Designing a minibinder for Solenopsis venom allergen 2

Target, venom allergen 2 from Solenopsis: MKSFVLATCLLGFAQIIYADNKELKIIRKDVAECLRTLPKCGNQPDDPLARVDVWHCAMAKRGVYDNPDPAVIKERSMKMCTKIITDPANVENCKKVASRCVDRETQGPKSNRQKAVNIIGCALRAGVAETTVLARKK

Starting minibinder: SRKEQIEDLKNEILADPEMTLEEAREEFDNFATIAPLDPEAQEFFDQKKKEAEEEAKRREAARAQ

Backbone model:
């Protein structure tokens, strides 16, 4: 289907929708591997998707923090929103939260690792993990 | 529902005609690691996992022909 009319966002991606499924499989694998390898300390939440260390580990495996430039972290974080969330309103909120958390948590003298951990903490406090396709529905 | 998520997982796995038995097993194991299952969901999960593994095994055998 051609999309040169109005929106142009409607390229013939119908046959490519499946790339989202492949990316979700990779992220699910990364989260599961992180969960199997990270020790559970006594005060951490029981829900794996509420754990900062689990999300930090998984996002690092995807290369989100490989380049410490905040603009690159922001771009990669916002791209991740589109891979793990299907509801368009929740994708947009995830992108806004990611942008705000990167801007806030990359200020100042902390190490790049601590900045990445703090970005994840900021996003989890904003409730983004609950909107992902990985979340357990209550 | 959790059962719907499990059915979707099976369908996602089997949408890839090159899926191997080992890969199918891994996908189900990763799902279960993240998503704790009550006893009813566990039974459904085990059945869908078995269905997916058997189909992947059949496809592997056909590719080896």
């Amino acid at each position: 289907m051609k999309s040169f009319v109005l929106a142009t966002c409607l390229l013939g991606f119908a046959q490519i929708i499946y790339a989202d499924n492949k990316e979700l499989k990779i992220i699910r694998k990364d989260v599961a591997e992180c969960l199997r390898t990270l020790p559970k300390c006594g005060n951490q939440p029981d829900d794996p998707l509420a754990r900062v260390d689990v999300w930090h580990c998984a996002m690092a495996k995807r290369g989100v923090y490989d380049n410490p430039d905040p603009a690159v972290i922001k771009e990669r974080s916002m791209k991740m929103c589109t891979k793990i969330i299907t509801d368009p309103a929740n994708v947009e909120n995830c992108k806004k939260v990611a942008s705000r958390c990167v801007d806030r948590e990359t200020q100042g003298p902390k190490s790049n690792r601590q900045k990445a951990v703090n970005i994840i903490g900021c996003a989890l406090r904003a409730g983004v993990a609950e909107t992902t396709v990985l979340a357990r529905k209550k | 529902s959790r059962k719907e998520q499990i059915e979707d997982l099976k369908n996602e796995i089997l949408a890839d005609p090159e899926m191997t038995l080992e890969e199918a097993r891994e996908e189900f194991d990763n799902f279960a690691t993240i998503a704790p299952l009550d006893p009813e969901a566990q039974e459904f999960f085990d059945q869908k996992k078995k269905e997916a593994e058997e189909e992947a095994k059949r496809r592997e055998a056909a590719r080896a022909q």

All structures and binding outcomes here are computed predictions, with no laboratory measurement behind them.

1. Can I make D29K+N30F without losing binding? Result: No, predicted binding falls far below that of the parent, the best design so far, which here is the starting one. In the parent's second helix, D29 makes a backbone hydrogen bond with target R36, while N30 hydrogen-bonds to the same arginine and rests against target K29 and A32. The mutant has no reliable docking position. Lysine brings positive charge to a basic patch and phenylalanine cannot replace the amide's hydrogen bond, so either could be responsible.

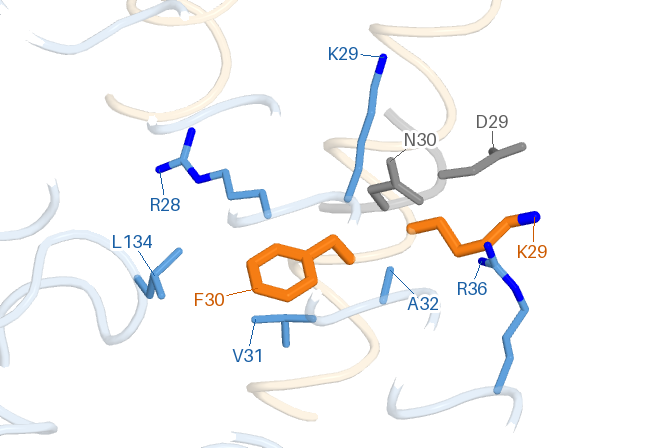
D29K+N30F near target K29, A32 and R36, with old side chains gray, new ones orange and target residues blue. The close-ups each come from a single predicted structure, whose polar contacts are dashed; the text counts only contacts that most of the models share.

2. In which direction does D29L+N30K push binding? Result: Steeply downward, by prediction. The same binder positions beside target R36 lose their parent residues, and the model cannot place the mutant with confidence. A lysine at binder position 30 would plausibly be repelled by target K29 and R36.

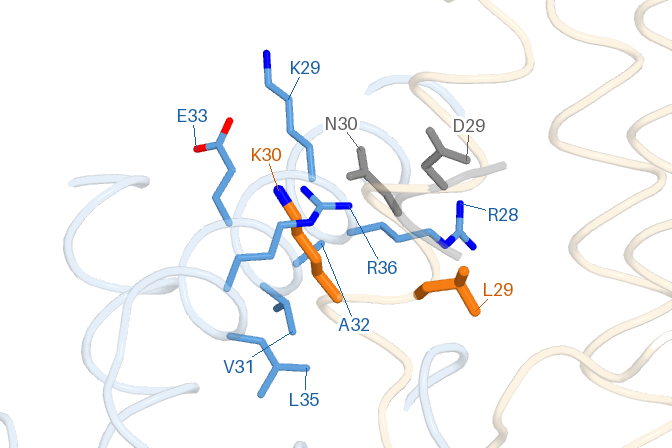
D29L+N30K overlaid on the parent's pose, near target K29, A32 and R36.

3. Does the E26D+N30T mutant hold the target as well as before? Result: No, its modelled hold is much weaker. Binder E26, also in the second helix, forms a salt bridge with target K29. Aspartate keeps the charge but shortens the reach, and threonine may not reach target R36 as N30 does. These remain inferences, since the mutant's placement is uncertain.

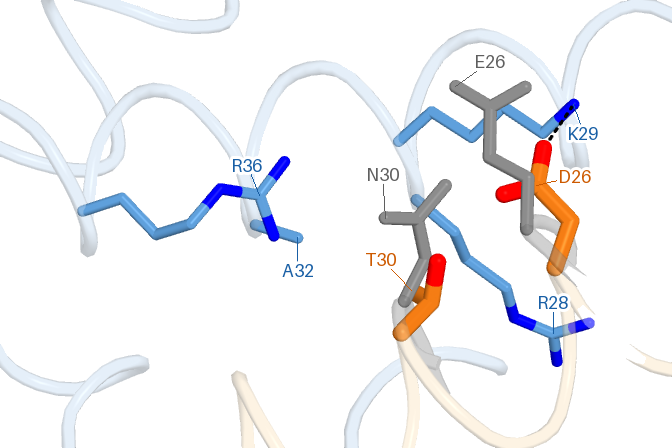
E26D+N30T with target K29, A32 and R36.

4. Does A15S+N30E raise, lower or preserve binding? Result: It lowers predicted binding greatly, leaving no dependable complex. Binder A15, in the first helix, only grazes target Y18, so suspicion falls on N30E. An acid would seem to suit target R36, but glutamate may be too long for the space beside target A32.

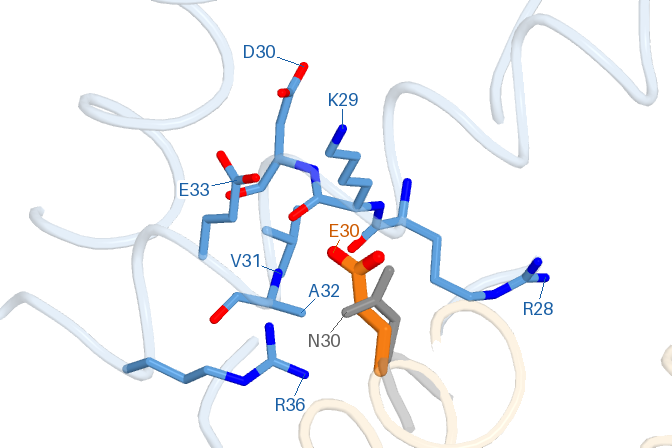
N30E overlaid on the parent's pose, near target K29, A32 and R36.

5. Which way does affinity move with E27S+I34M? Result: Sharply downward in the prediction. In the second helix, binder E27 lies against target K25, and I34 nestles among target R28, V31, A32 and L49. The mutant finds no convincing fit. Serine gives up an acid beside a lysine, and flexible methionine may fill the largely hydrophobic patch less well than branched isoleucine.

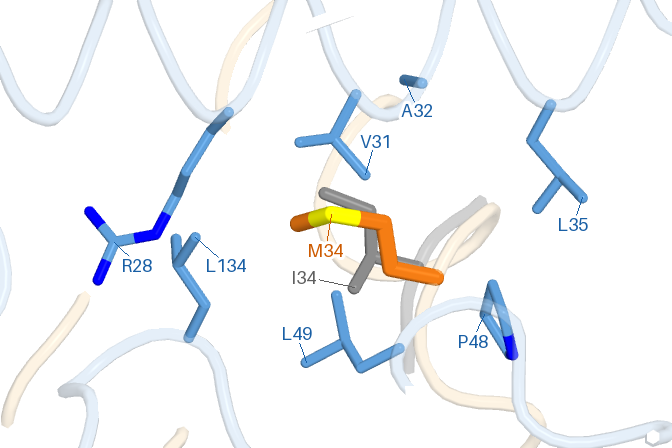
I34M among target R28, V31, A32 and L49.

6. Does the E12Q+F31L mutant grip the target more tightly? Result: Seemingly not; its predicted grip stays similar. In the first helix, Q12 keeps the contact E12 has with target N21 and adds a hydrogen bond to target R28. Binder position 31 merely brushes that arginine with either side chain. Binder S1 and Q5 also gain hydrogen bonds to the backbone of target K137 and L134, respectively. The added bonds bring no clear benefit, and the parent stays.

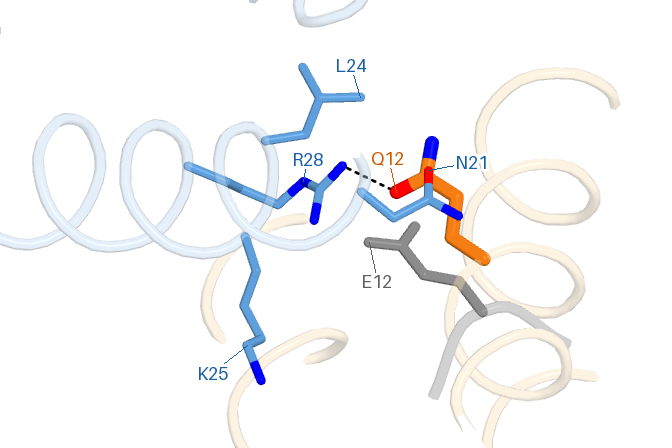
E12Q beside target N21 and R28.

7. Can I make D16H+F31L without losing binding? Result: No, binding is expected to drop, and the docking becomes uncertain. Since F31L is tolerated in mutant 6, D16H is the likelier cause. Binder D16 sits in a loop and has little contact with target K25, but its negative charge may help from a distance.

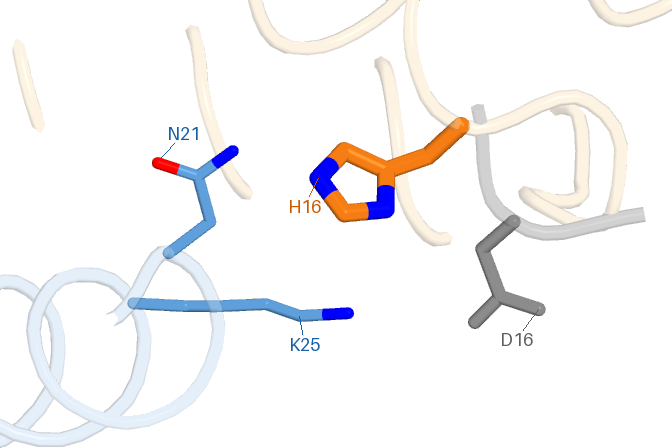
D16H near target N21 and K25.

8. In which direction does E12R+I13T push binding? Result: Downward, according to the model. Binder R12 makes a backbone hydrogen bond with target N21 and leans on target L24, while position 13 has no lasting target contact before or after. These contacts do not explain the loss. Arginine may be unwelcome near target K25 and R28, or threonine may destabilize the binder's first helix.

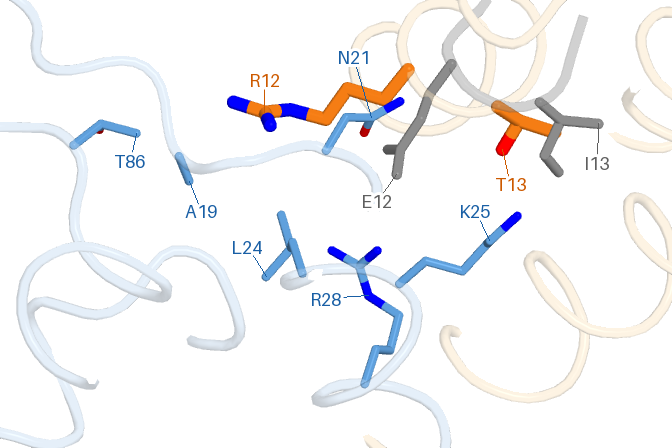
E12R+I13T with target N21, L24, K25 and R28.

9. Does the A15F+N30Y mutant hold the target as well as before? Result: No, it is predicted to hold far less well, with no trustworthy binding arrangement. Binder A15 is peripheral, whereas N30 lies close against the target helix. Tyrosine can hydrogen-bond, but its ring is probably too large to take asparagine's place between target K29, A32 and R36.

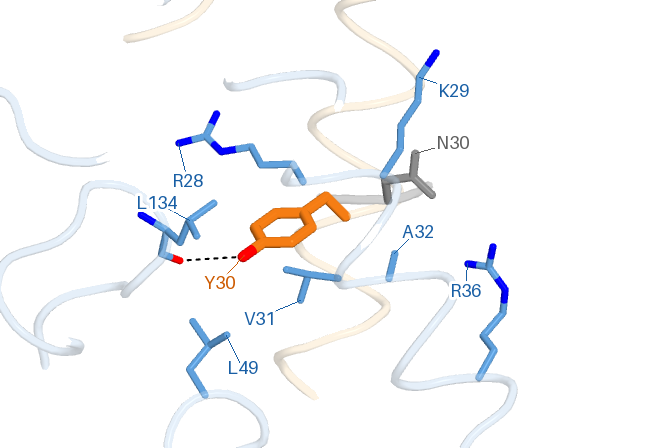
N30Y near target K29, A32 and R36.

10. Does R2E+N30F raise, lower or preserve binding? Result: It lowers computed binding severely. Binder R2, at the start of the first helix, sits near the like-charged target R136, so reversing its charge could help. Yet no credible complex emerges. N30F is shared with mutant 1, which points to the ring and may mask any benefit from R2E.

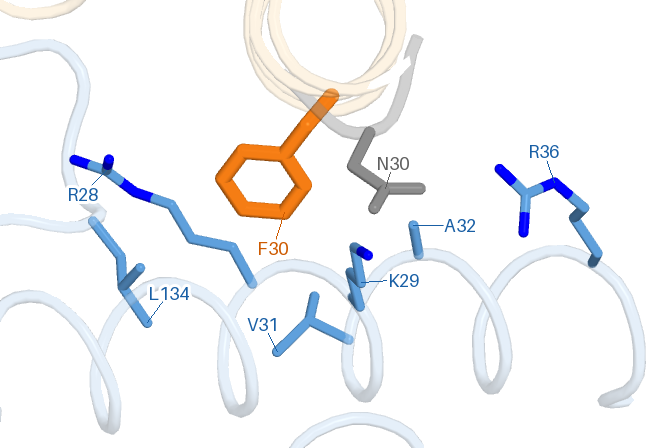
N30F near target K29, A32 and R36.

11. Which way does affinity move with E12I+N30S? Result: Downward in the model, though less steeply than in the earlier mutants at position 30. Isoleucine puts a nonpolar group where E12 meets target N21, and serine may fit the space of N30 yet fall short of target R36. With the placement in doubt, the blame cannot be divided.

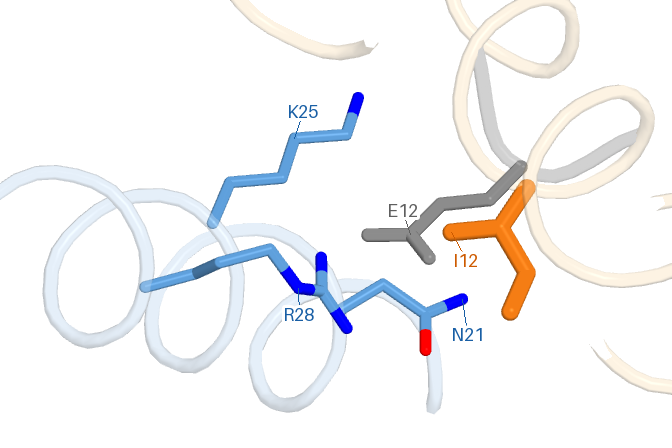
E12I overlaid on the parent's pose, near target N21, K25 and R28.

12. Does the L9W+E27A mutant grip the target more tightly? Result: Seemingly not; its predicted grip loosens greatly, and its position on the target is unresolved. Binder L9, in the first helix, only skims target R28, and tryptophan could crowd the interface or disturb the fold. E27A removes the acid beside target K25, a loss shared with mutant 5.

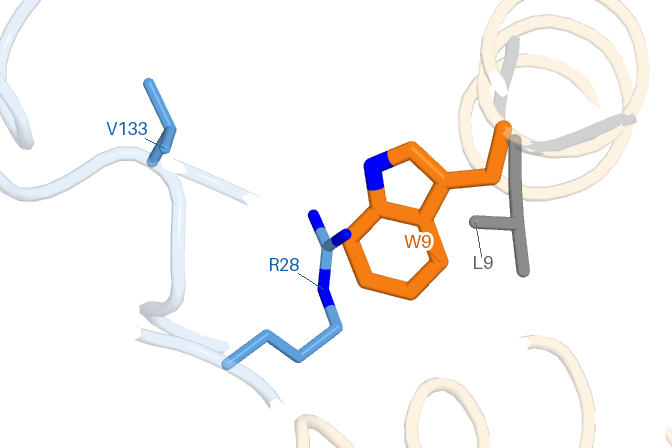
L9W overlaid on the parent's pose, near target R28 and V133.

13. Can I make I34V+P36G without losing binding? Result: Yes, predicted binding holds about steady. Binder V34 loses isoleucine's contact with target R28 but keeps V31, A32 and L49, suggesting that a smaller branched side chain suffices. In the following loop, glycine gives up proline's faint contact with target R136. With no gain, neither change is kept.

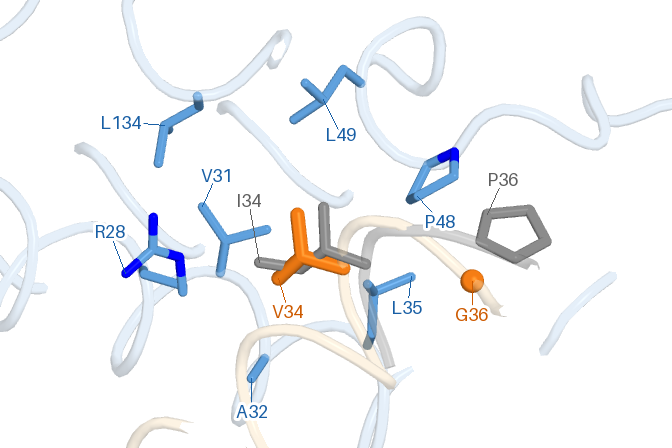
I34V+P36G with target R28, V31, A32 and L49.

14. In which direction does E12L+E26I push binding? Result: Far downward, by prediction, with no settled binding position. Both changes replace binder acids with hydrocarbons, at the contact with target N21 and the salt bridge with target K29. This polar, positively charged surface probably offers them little in return.

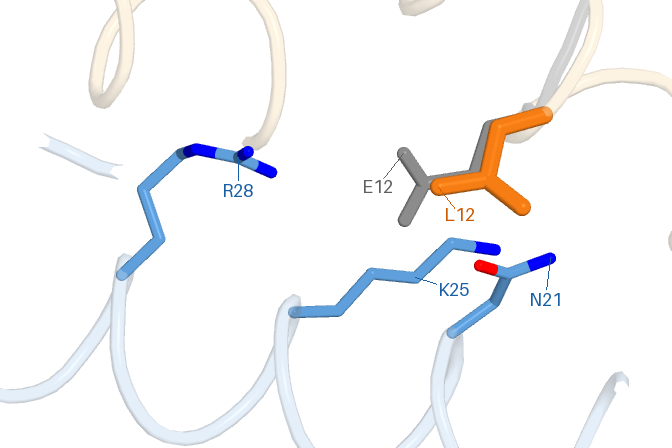
E12L overlaid on the parent's pose, near target N21, K25 and R28.

15. Does the M19E+N30D mutant hold the target as well as before? Result: Yes, and the prediction is that it holds better. Loop residue M19 hardly meets target K25, whereas E19 forms a salt bridge with it. Binder D30 keeps the contacts with target K29 and A32, adds R28, and turns the hydrogen bond to R36 into a salt bridge. Aspartate offers negative charge in nearly asparagine's shape, which may explain why it fits where the longer glutamate apparently does not. Either change could drive the gain, and both pass into the new parent.

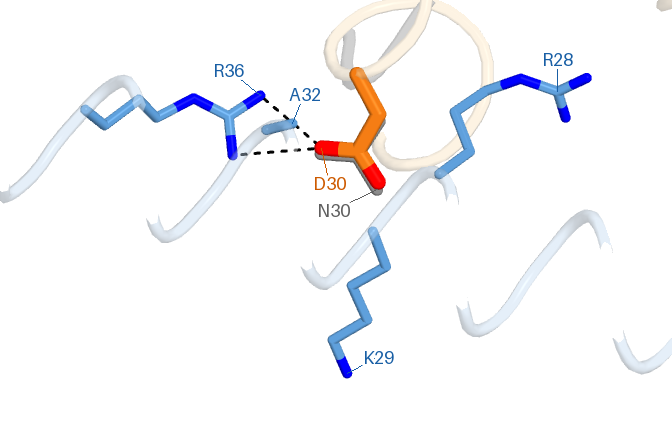
N30D with target R28, K29, A32 and R36.

16. Does A35Y+A41S raise, lower or preserve binding? Result: It raises predicted binding above the new parent's. Binder A35, in the loop after the second helix, has no stable target contact, but Y35 hydrogen-bonds to the backbone of target L134 and lies against R136. Position 41, in the third helix, makes no lasting contact as alanine or serine. Tyrosine is therefore the likelier contributor, though it is not tested alone. Binder D30 loses its contact with target R28, and both changes are kept.

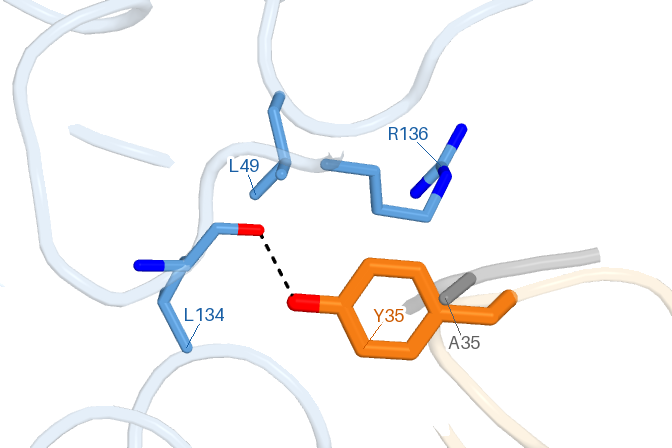
A35Y with target L49, L134 and R136.

The best design carries M19E+N30D+A35Y+A41S. It has a confidently modelled interface and is predicted to bind far better than the starting design.

Final minibinder: SRKEQIEDLKNEILADPEETLEEAREEFDDFATIYPLDPESQEFFDQKKKEAEEEAKRREAARAQ

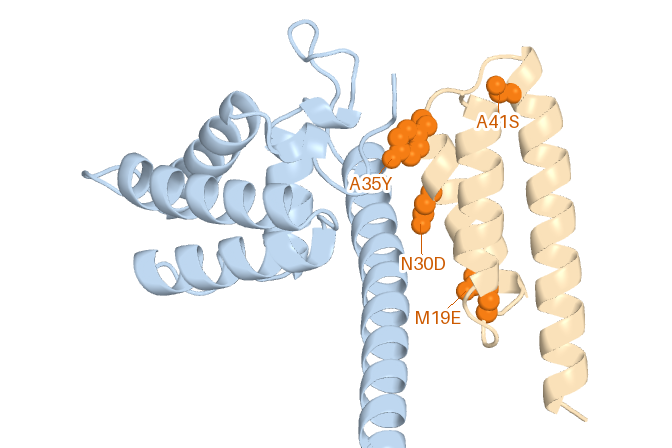
The final complex, with the target pale blue, the binder pale orange and the side chains that differ from the start as orange spheres.

What does this target want from a binder? The predictions favor acids along its basic helix: binder E12 pairs with target R28, E19 and E27 with K25, E26 with K29, and D30 with R36. Position 30 looks especially selective, suiting aspartate or asparagine. Every mutant with another residue there fares worse, although each also carries a second change. Position 12 tolerates glutamine.

Beside these charges, binder T33 hydrogen-bonds to target R36 and rests against A32 and L35. Position 34 favors a branched hydrophobic residue, isoleucine or valine, against target V31, A32 and L49. Tyrosine at binder position 35 extends the interface to the target loop at L134 and R136.

The predictions argue against rings or longer side chains at binder position 30, added positive charge facing the basic helix, hydrophobic replacements for E12 or E26, and removal of the acids at positions 16 and 27.